# Design review: a minibinder against a Cytophagales nucleotidyltransferase family protein

The target is a nucleotidyltransferase family protein from Cytophagales, possibly one domain of it.

Target sequence: MHDHFLTFIRLLNEENVEYVVIGGYAVAKHGYPRYTGDLDIFVSGTRENAEKLLNVMFNFGFGPYDFDLNDFYGEERFVSIGDEPYKIELLTQTLGVTFADVYQNKEVVVSQDVAINFISYNDLIKNKTAVGRPKDLLDLEHLPPSDEQ

Starting binder, 68 residues: QRPPTDAEILARTENRVLFGSHVERTGGSGSDLVFRPSLPRFLAMYPDISPELRARVRERFNELMRAQ

Backbone model:
């Protein structure tokens, strides 16, 4: 994981943002290491969490008016910054899972002294199944079974 | 609340250039916005930094912009 992504996650932790890493880094964490050119983050769409996310964007290097509350507050919000290999995507809603369940079931991994909240294996499967694009179905084929968990 | 350190400002310089070149947002708040990183606007966020740090920020910003 790029140092810039770890910096962003460190800021999320420092501001007490509720978030869970999903997508390609979660696929790699659960046993299918493949190229991923972006960081996908599922976030709570509460007003409080949106206010914290504004602080994260400022402390990351954006200006005080580059984003506003409605970019992160509520359902169906999506923000993308940068381009591969420096791309971060934030979303308040995805398919097949709720944020409350994903956050409750999260798995924490420490990398270079940064705690990272990952989506659980079972919730990743639900998410990929519901989204169902060809890439998601390919990921499902390559992920090892979670028969012991 | 605390002022950022020199290292934090230099990290923000890199992040601004690398992630600020393209921004998309959807939902109820509005349309996509394409940023062009602007050194003068970035430096205006930090009016009280030393001349030495300002020069380092300018150098790093310009170096990263050339590499894009």
């Amino acid at each position: 994981m790029h140092d810039h992504f770890l910096t962003f996650i460190r800021l999320l932790n420092e501001e007490n943002v509720e978030y869970v890493v999903i997508g390609g880094y979660a696929v790699a964490k659960h046993g299918y290491p493949r190229y991923t050119g972006d960081l996908d983050i599922f976030v709570s769409g509460t007003r409080e969490n949106a206010e914290k996310l504004l602080n994260v964007m400022f402390n990351f290097g954006f200006g005080p008016y580059d984003f506003d509350l409605n970019d992160f507050y509520g359902e169906e919000r999506f923000v993308s910054i940068g381009d591969e290999p420096y791309k971060i995507e934030l979303l308040t809603q995805t398919l097949g899972v709720t944020f409350a369940d994903v956050y409750q079931n999260k798995e924490v991994v420490v990398s270079q002294d940064v705690a990272i909240n990952f989506i659980s294996y079972n919730d990743l499967i639900k998410n990929k199944t519901a989204v169902g694009r060809p890439k998601d179905l390919l990921d499902l084929e390559h992920l090892p079974p979670s028969d012991e968990q | 609340q605390r002022p950022p350190t020199d290292a934090e400002i230099l990290a923000r310089t890199e992040n601004r250039v690398l992630f600020g070149s393209h921004v998309e947002r959807t939902g109820g708040s509005g349309s996509d916005l394409v940023f062009r990183p602007s050194l003068p606007r970035f430096l205006a966020m930090y009016p009280d930094i030393s001349p030495e740090l300002r020069a380092r920020v300018r150098e790093r910003f310009n170096e990263l912009m050339r590499a894009q």

Every structure and every change in binding described here is a computational model's prediction, not something observed in an experiment.

## E14R/G20F/V23I/R25E

This mutant changed two residues in the binder's first helix and two in its strand. Glu14 made only slight contact with the target's His4, and Gly20 only slight contact with its Phe62. Val23 packed against target Phe62, Phe67 and Ile81. Arg25 paired with the acidic Asp71 and hydrogen-bonded to the backbone of Asp66.

The E14R/G20F/V23I/R25E variant's affinity probably sank far below the parent's. The model gave no trustworthy docked pose, so the new contacts could not be read. One likely contributor was R25E, which placed a negative charge where a positive one had faced Asp71.

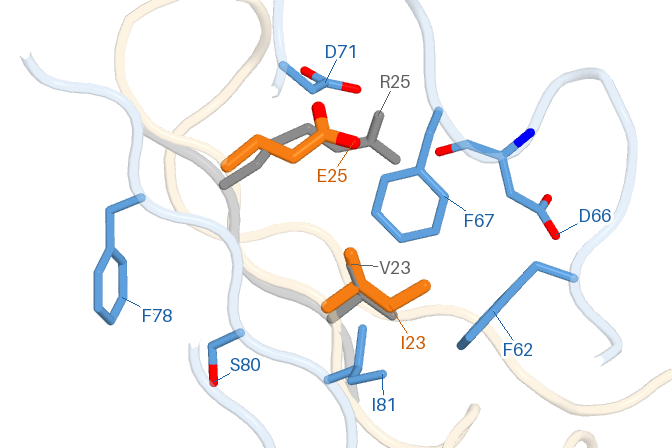
Close-up of R25E and V23I, with the old side chains gray, the new ones orange and target residues including Phe62, Asp66, Phe67 and Asp71 blue. Only one of the repeated predictions is pictured each time, with dashes for its possible hydrogen bonds; the text goes by what most predictions agree on, which may be fewer bonds.

## N15P/R16Y/D32E/E52D

Asn15 and Arg16 sat in helix 1. Asn15 packed on target Phe60 and hydrogen-bonded to its backbone, while Arg16 lay against Gly61 and Phe62 and formed a salt bridge with Asp66. Asp32, in a loop, and Glu52, in helix 3, had no steady contact with the target.

Modelled verdict on N15P/R16Y/D32E/E52D: a large loss. Pro15 still packed on Phe60, and on His4, but its hydrogen bond was gone. Tyr16 kept only Gly61. Proline also tends to disrupt a helix, which may have added to the damage.

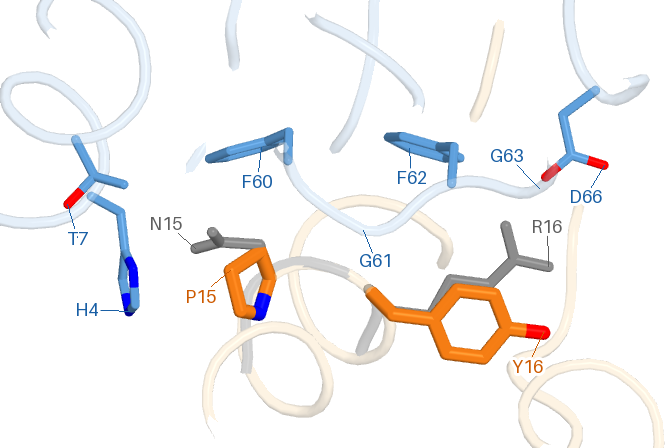
Close-up of N15P and R16Y beside target His4, Phe60, Gly61, Phe62 and Asp66.

## R12L/F19Y/T26S/S29G

Arg12, in helix 1, hydrogen-bonded to target Asn59, both side chain and backbone, and packed along Asn59, Phe60 and Gly61. Phe19, at the end of the same helix, filled a pocket lined by His4, Phe5, Phe60, Ile81, Tyr86 and Ile88. Thr26 paired with Phe78 through backbone hydrogen bonding, and Ser29 hydrogen-bonded to Asp71.

R12L/F19Y/T26S/S29G was expected to weaken binding greatly. Leu12 kept only Phe60, and Gly29 touched nothing steadily. Tyr19 stayed in the pocket and hydrogen-bonded to the backbone of Tyr86, but lost Phe5. Ser26 kept its backbone pairing. The loss of Arg12's polar contacts probably mattered, though the mutant does not isolate it.

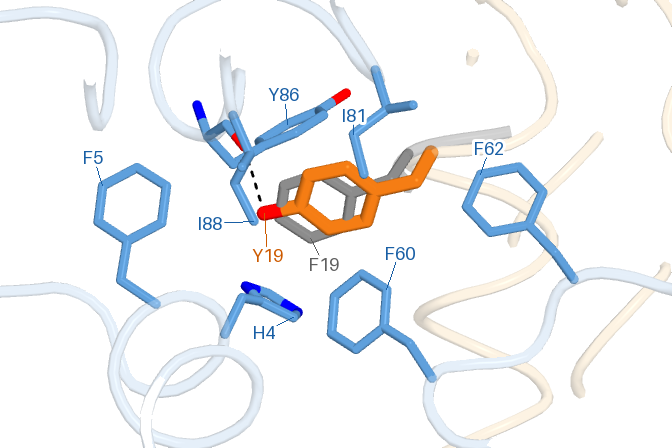
Close-up of F19Y among target His4, Phe5, Phe60, Ile81, Tyr86 and Ile88.

## N15S/R16D/S29E/F35L

Three of these positions had already been varied: Asn15 held the backbone of target Phe60, Arg16 paired with Asp66, and Ser29 hydrogen-bonded to Asp71. The fourth, Phe35, was a loop residue packed on Asp66.

The N15S/R16D/S29E/F35L variant's affinity probably fell far below the parent's, and no reliable pose emerged. Both R16D and S29E brought negative charge towards acidic target residues, so repulsion is a reasonable inference.

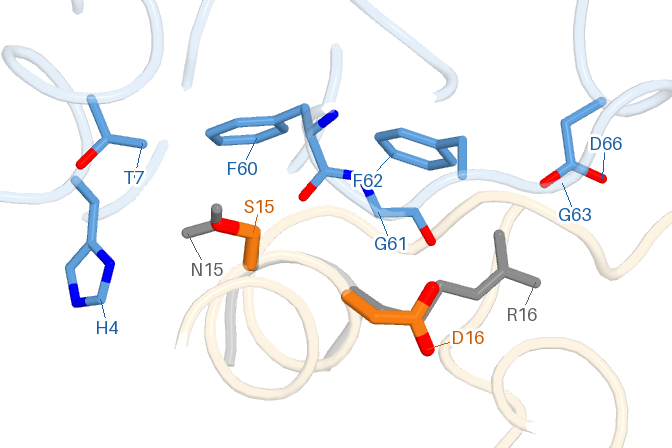
Close-up of N15S and R16D, the variant laid onto the parent's pose, near target Phe60, Gly61, Phe62 and Asp66.

## N15D/F19Y/R25W/M45Q

Asn15, Phe19 and Arg25 had the roles described above. Met45, in helix 2, packed on target Phe58, Phe62 and Gly63.

Modelled verdict on N15D/F19Y/R25W/M45Q: a large loss, again without a dependable pose. Tryptophan cannot replace the charge that Arg25 offered Asp71, which may be part of the explanation; the four substitutions cannot be separated.

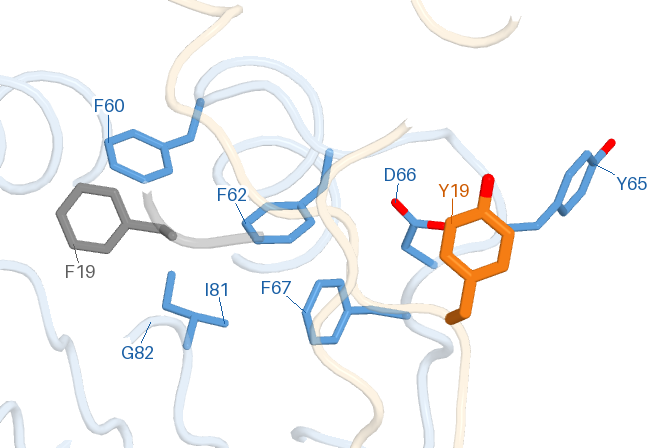
Close-up of F19Y, the variant laid onto the parent's pose, near target Phe60, Phe62, Ile81 and Gly82.

## H22R/E24K/T26R/M45D

His22, in the loop before the strand, paired with the backbone of target Gly82 and hydrogen-bonded to Asp83. Glu24 and Thr26 were strand residues, held by backbone hydrogen bonds to Ser80 and Phe78. Met45 still covered Phe58, Phe62 and Gly63.

H22R/E24K/T26R/M45D was expected to improve binding plainly, and all four substitutions were carried forward. Arg22 formed a salt bridge with Asp83, and Arg26 added packing on Phe78. All three strand-side backbone pairings survived. Asp45 retained only Phe58. The new charge pair at Asp83 is a plausible source of the gain, but no single substitution can claim it.

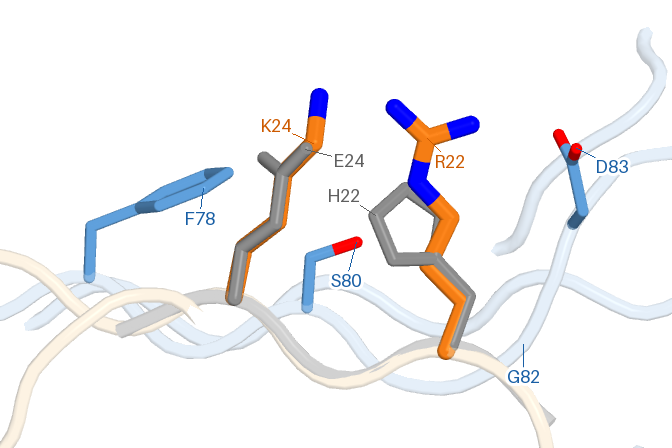
Close-up of H22R and E24K beside target Phe78, Ser80, Gly82 and Asp83.

## A11L/R12I/R16K/Y46W

On the new parent, Ala11 made marginal contact with target Phe60, and Tyr46, in a loop, with Phe58. Arg12 still hydrogen-bonded to Asn59, and Arg16 still paired with Asp66.

The A11L/R12I/R16K/Y46W variant's affinity probably dropped far below the parent's, with no pose to rely on. Isoleucine has no side-chain group to hydrogen-bond with Asn59, a likely cost. Lys16 kept the positive charge, yet that did not rescue the combination.

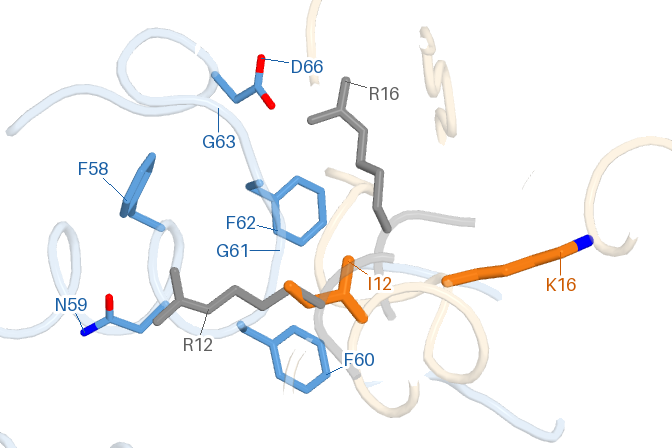
Close-up of R12I and R16K, the variant laid onto the parent's pose, near target Asn59, Phe60, Gly61 and Asp66.

## N15L/R16T/L18W/F19M

All four positions lay in helix 1. Asn15 and Arg16 held the Phe60 to Asp66 stretch of the target, Leu18 packed on His4 and Tyr86, and Phe19 occupied its pocket, now also touching Phe62.

Modelled verdict on N15L/R16T/L18W/F19M: a large loss, with no confident placement of the binder. Leucine and threonine gave up the amide and the positive charge respectively, which probably hurt. The separate effects of L18W and F19M remain unknown.

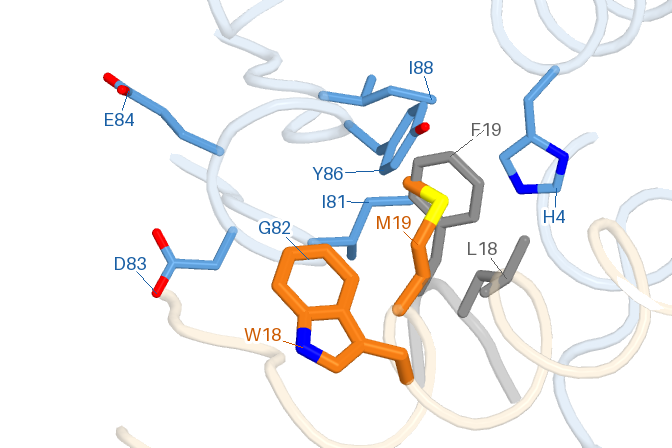
Close-up of F19M and L18W near target His4, Ile81, Gly82, Tyr86 and Ile88.

## N15H/V23F/G27D/Y46V

Asn15 hydrogen-bonded to the backbone of target Phe60, and Val23 packed on Phe62, Phe67 and Ile81. Gly27, in a loop after the strand, used its own backbone to hydrogen-bond to Arg77. Tyr46 made only marginal contact with Phe58.

N15H/V23F/G27D/Y46V was expected to weaken binding greatly, and the pose was unreliable. Phenylalanine is much larger than valine and may not have fitted at position 23, though this mutant cannot show that alone.

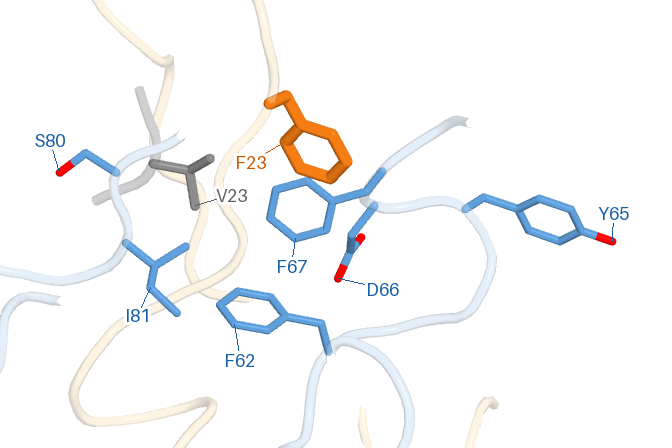
Close-up of V23F, the variant laid onto the parent's pose, near target Phe62, Phe67, Ser80 and Ile81.

## Q1K/R12V/R26Y/F42L

Gln1 had no steady contact. Arg12 held target Asn59, Arg26 packed on Phe78 while its backbone paired there, and Phe42, in helix 2, made slight contact with Gly61.

The Q1K/R12V/R26Y/F42L variant's affinity probably sank far below the parent's. Val12 kept only Gly61, losing every hydrogen bond to Asn59, and this was the clearest local deficit. Tyr26 preserved both contacts with Phe78. Leu42 had no steady contact, and Leu18 and Phe19 each lost a little packing.

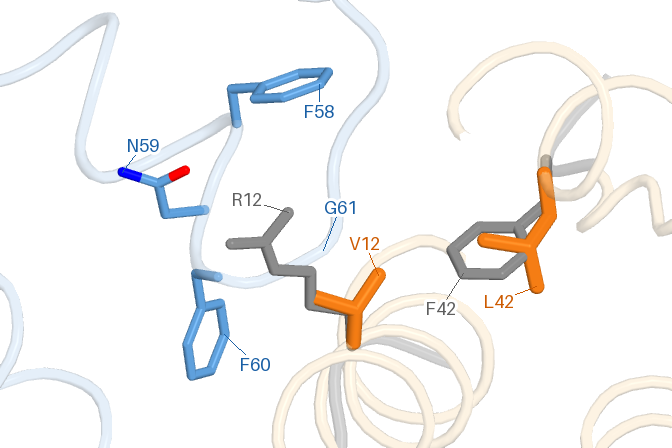
Close-up of R12V and F42L beside target Phe58, Asn59, Phe60 and Gly61.

## E14I/G30I/F42M/D45N

Glu14 now packed on target His4, Phe42 made slight contact with Gly61, and Asp45 packed on Phe58. Gly30, in a loop, had no steady contact.

Modelled verdict on E14I/G30I/F42M/D45N: a large loss. Ile14 had only a weak touch on His4, Ile30 and Met42 had no steady contact, and Asn45 shifted to slight contact with Gly63 and Pro64. These small local changes do not explain a drop of that size.

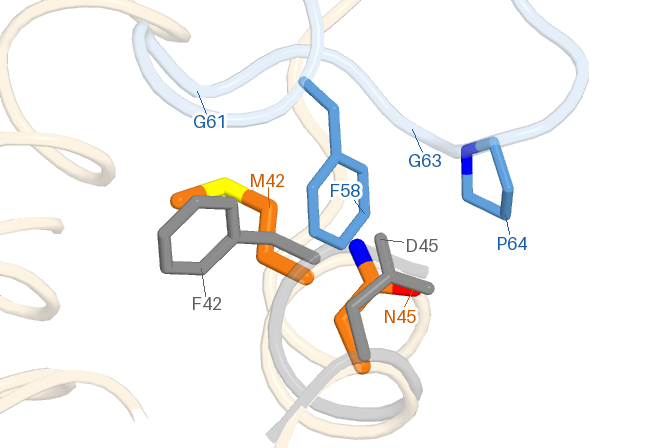
Close-up of D45N and F42M beside target Phe58, Gly61, Gly63 and Pro64.

## E14D/L18W/K24E/D45Y

Glu14 packed on target His4, Leu18 on His4 and Tyr86, and Asp45 on Phe58. Lys24 paired with Ser80 through its backbone. K24E restored the starting residue at that position.

E14D/L18W/K24E/D45Y was expected to weaken binding greatly. With no trustworthy pose, the cause stayed open. Tryptophan is far bulkier than leucine, so crowding at position 18 is possible.

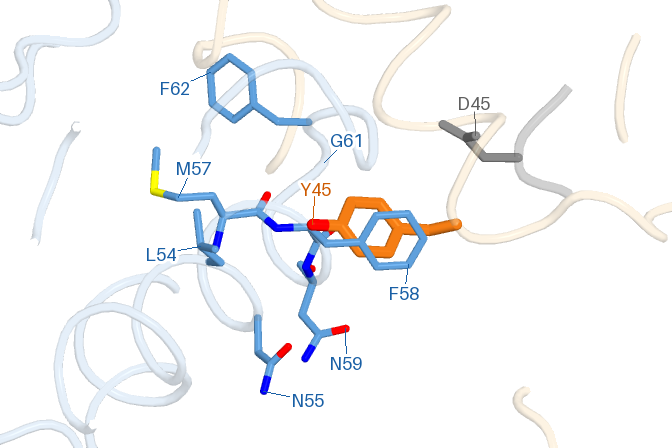
Close-up of D45Y, the variant laid onto the parent's pose, near target Phe58, Asn59, Gly61 and Phe62.

## R16L/G20A/F42L/D45H

Arg16 packed on target Gly61 and Phe62 and paired with Asp66. Gly20 and Phe42 made slight contacts with Phe62 and Gly61, and Asp45 packed on Phe58.

The R16L/G20A/F42L/D45H variant's affinity probably fell below the parent's, a plain loss. Leu16 kept the packing but not the salt bridge, a likely cost. Ala20 gained packing on Phe62 and His45 added Pro64, but these did not compensate.

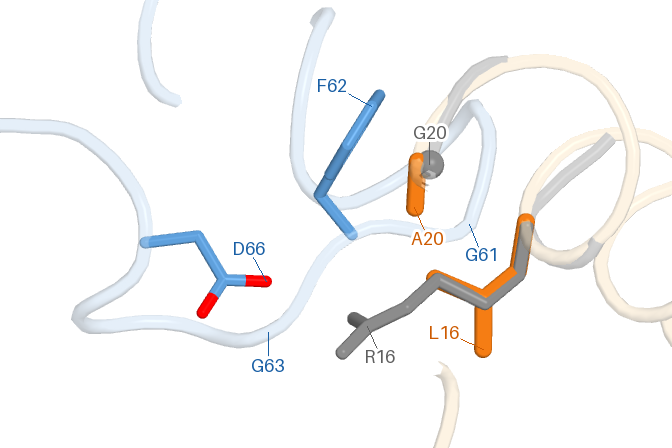
Close-up of R16L and G20A beside target Gly61, Phe62, Gly63 and Asp66.

## A11Q/G30R/R41A/L64T

Ala11 made marginal contact with target Phe60. Gly30 and Leu64, the latter in helix 3, had no steady contact. Arg41, in helix 2, formed a salt bridge with Asp66.

Modelled verdict on A11Q/G30R/R41A/L64T: a plain gain, and all four substitutions joined the parent. Arg30 hydrogen-bonded to the backbone of Tyr65 and Asp66. Gln11 made slight contact with His4 and Thr7, while Ala41 and Thr64 had no steady contact. Arg30's new hydrogen bonds may have outweighed the lost salt bridge, although the combination leaves this unproven.

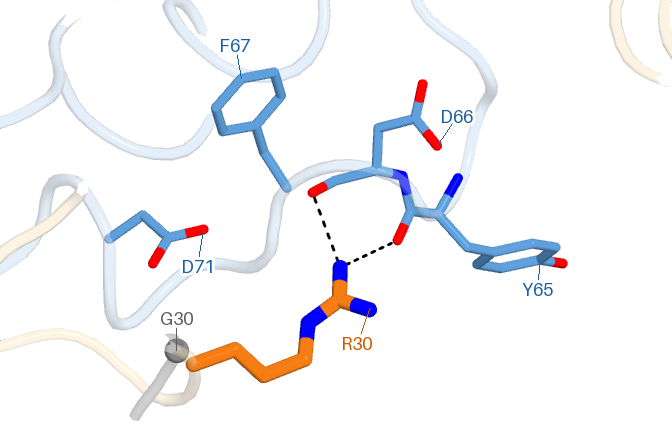
Close-up of G30R beside target Tyr65, Asp66, Phe67 and Asp71.

## E14N/F19L/K24D/R25L

Glu14 now hydrogen-bonded to target His4. Phe19 filled its pocket, Lys24 paired with Ser80 through its backbone, and Arg25 held Asp71 and the backbone of Asp66 while packing on Phe67.

E14N/F19L/K24D/R25L was expected to weaken binding greatly. The binder settled in a different pose, where Leu19 reached only Phe60, Gly61, Phe62 and Gly82 and the other three had no steady contact. Leucine's smaller, non-aromatic side chain may fill the pocket less well, but the loss of Arg25's charge is confounded with it.

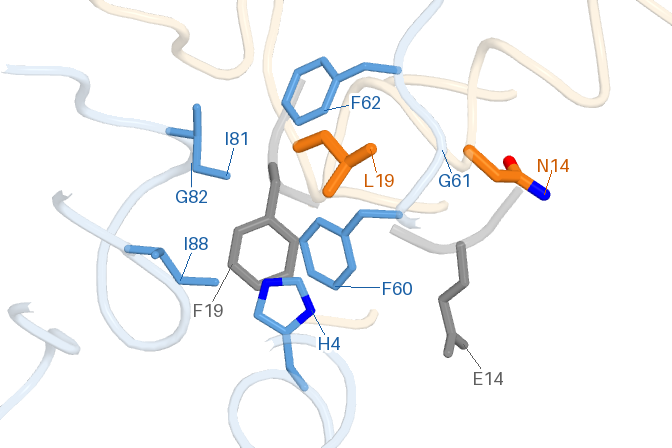
Close-up of F19L and E14N near target His4, Phe60, Phe62, Ile81 and Ile88.

## S21Y/R22D/K24A/Y46Q

Ser21 had no steady contact and Tyr46 only a slight one with target Phe58. Arg22 formed its salt bridge with Asp83, and Lys24 kept its backbone pairing with Ser80.

The S21Y/R22D/K24A/Y46Q variant's affinity probably sank far below the parent's. Asp22 kept its backbone link to Gly82 but sat near the like-charged Asp83, a probable source of repulsion. Ala24 kept the backbone pairing, while Tyr21 and Gln46 made no steady contact.

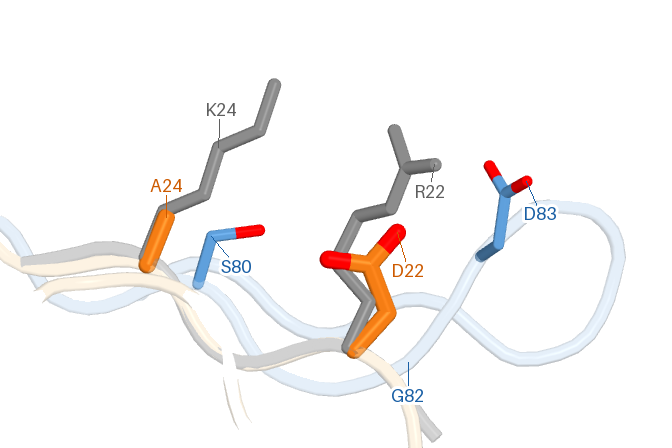
Close-up of R22D and K24A beside target Ser80, Gly82 and Asp83.

## Q11N/R12Q/R16Y/K24S

Gln11 made slight contact with target His4 and Thr7. Arg12 hydrogen-bonded to both the side chain and backbone of Asn59. Arg16 now hydrogen-bonded to the backbone of Gly61 and packed on Gly61 and Phe62, and Lys24 paired with Ser80.

Modelled verdict on Q11N/R12Q/R16Y/K24S: a plain loss. Gln12 kept the packing and the backbone hydrogen bond but lost the one to Asn59's side chain. Tyr16 packed without hydrogen bonding. Ser24 kept its pairing. Fewer polar contacts along helix 1 probably contributed.

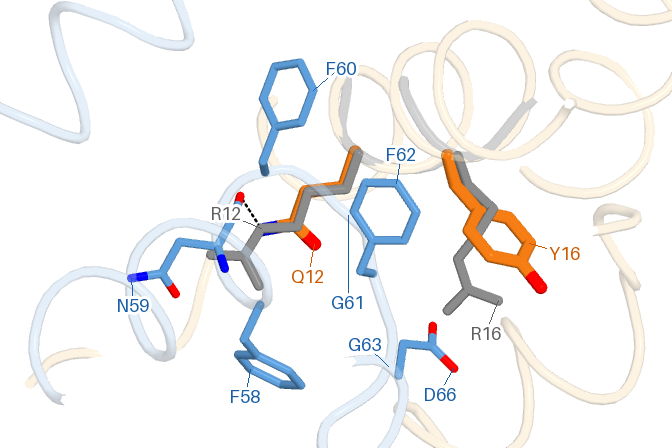
Close-up of R12Q and R16Y beside target Asn59, Phe60, Gly61, Phe62 and Asp66.

## The design that ranked best

The best design was the parent carrying H22R/E24K/T26R/M45D and A11Q/G30R/R41A/L64T.

Final binder: QRPPTDAEILQRTENRVLFGSRVKRRGGSRSDLVFRPSLPAFLADYPDISPELRARVRERFNETMRAQ

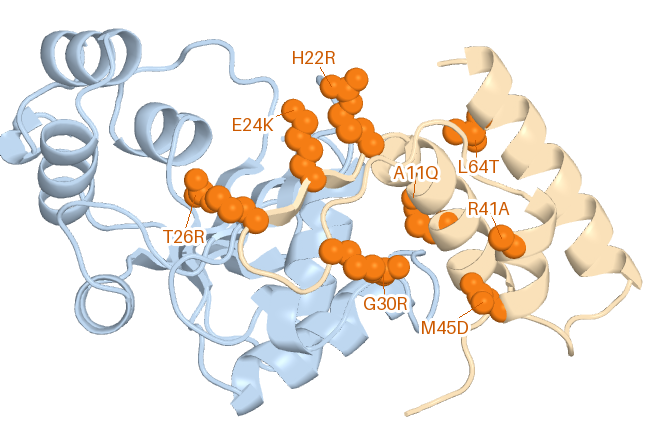
The whole final complex, target pale blue and binder pale orange, with side chains that differ from the start shown as orange spheres.

## What this target wants from a binder

The predictions favor a helix that lies along target residues Asn59 to Phe62 and ends in an aromatic side chain. Phe19 is best left alone: tyrosine, methionine and leucine all appeared in losing mutants. Arg12 and Asn15 supply polar contacts to Asn59 and Phe60, and no replacement at either position was predicted to help. Arg16 likewise lost in every combination, including with lysine, so charge alone may not be enough there.

Along the strand, the predictions favor a modest aliphatic residue at position 23 and arginine at 25, facing Asp71. Arginine suits position 22, opposite Asp83, where aspartate came with a large loss. Arginine at 30 accompanied a gain, isoleucine a loss. At 24, lysine arrived with a gain, but backbone pairing persisted with alanine and serine, so the value of its side chain is unclear.

The main thing to avoid is negative charge facing Asp66, Asp71 or Asp83. Leucine at 18 also looks safer than tryptophan. Positions 42, 45 and 46 offer weaker guidance, because their substitutions always came mixed with others. Single-substitution tests would settle most of these doubts.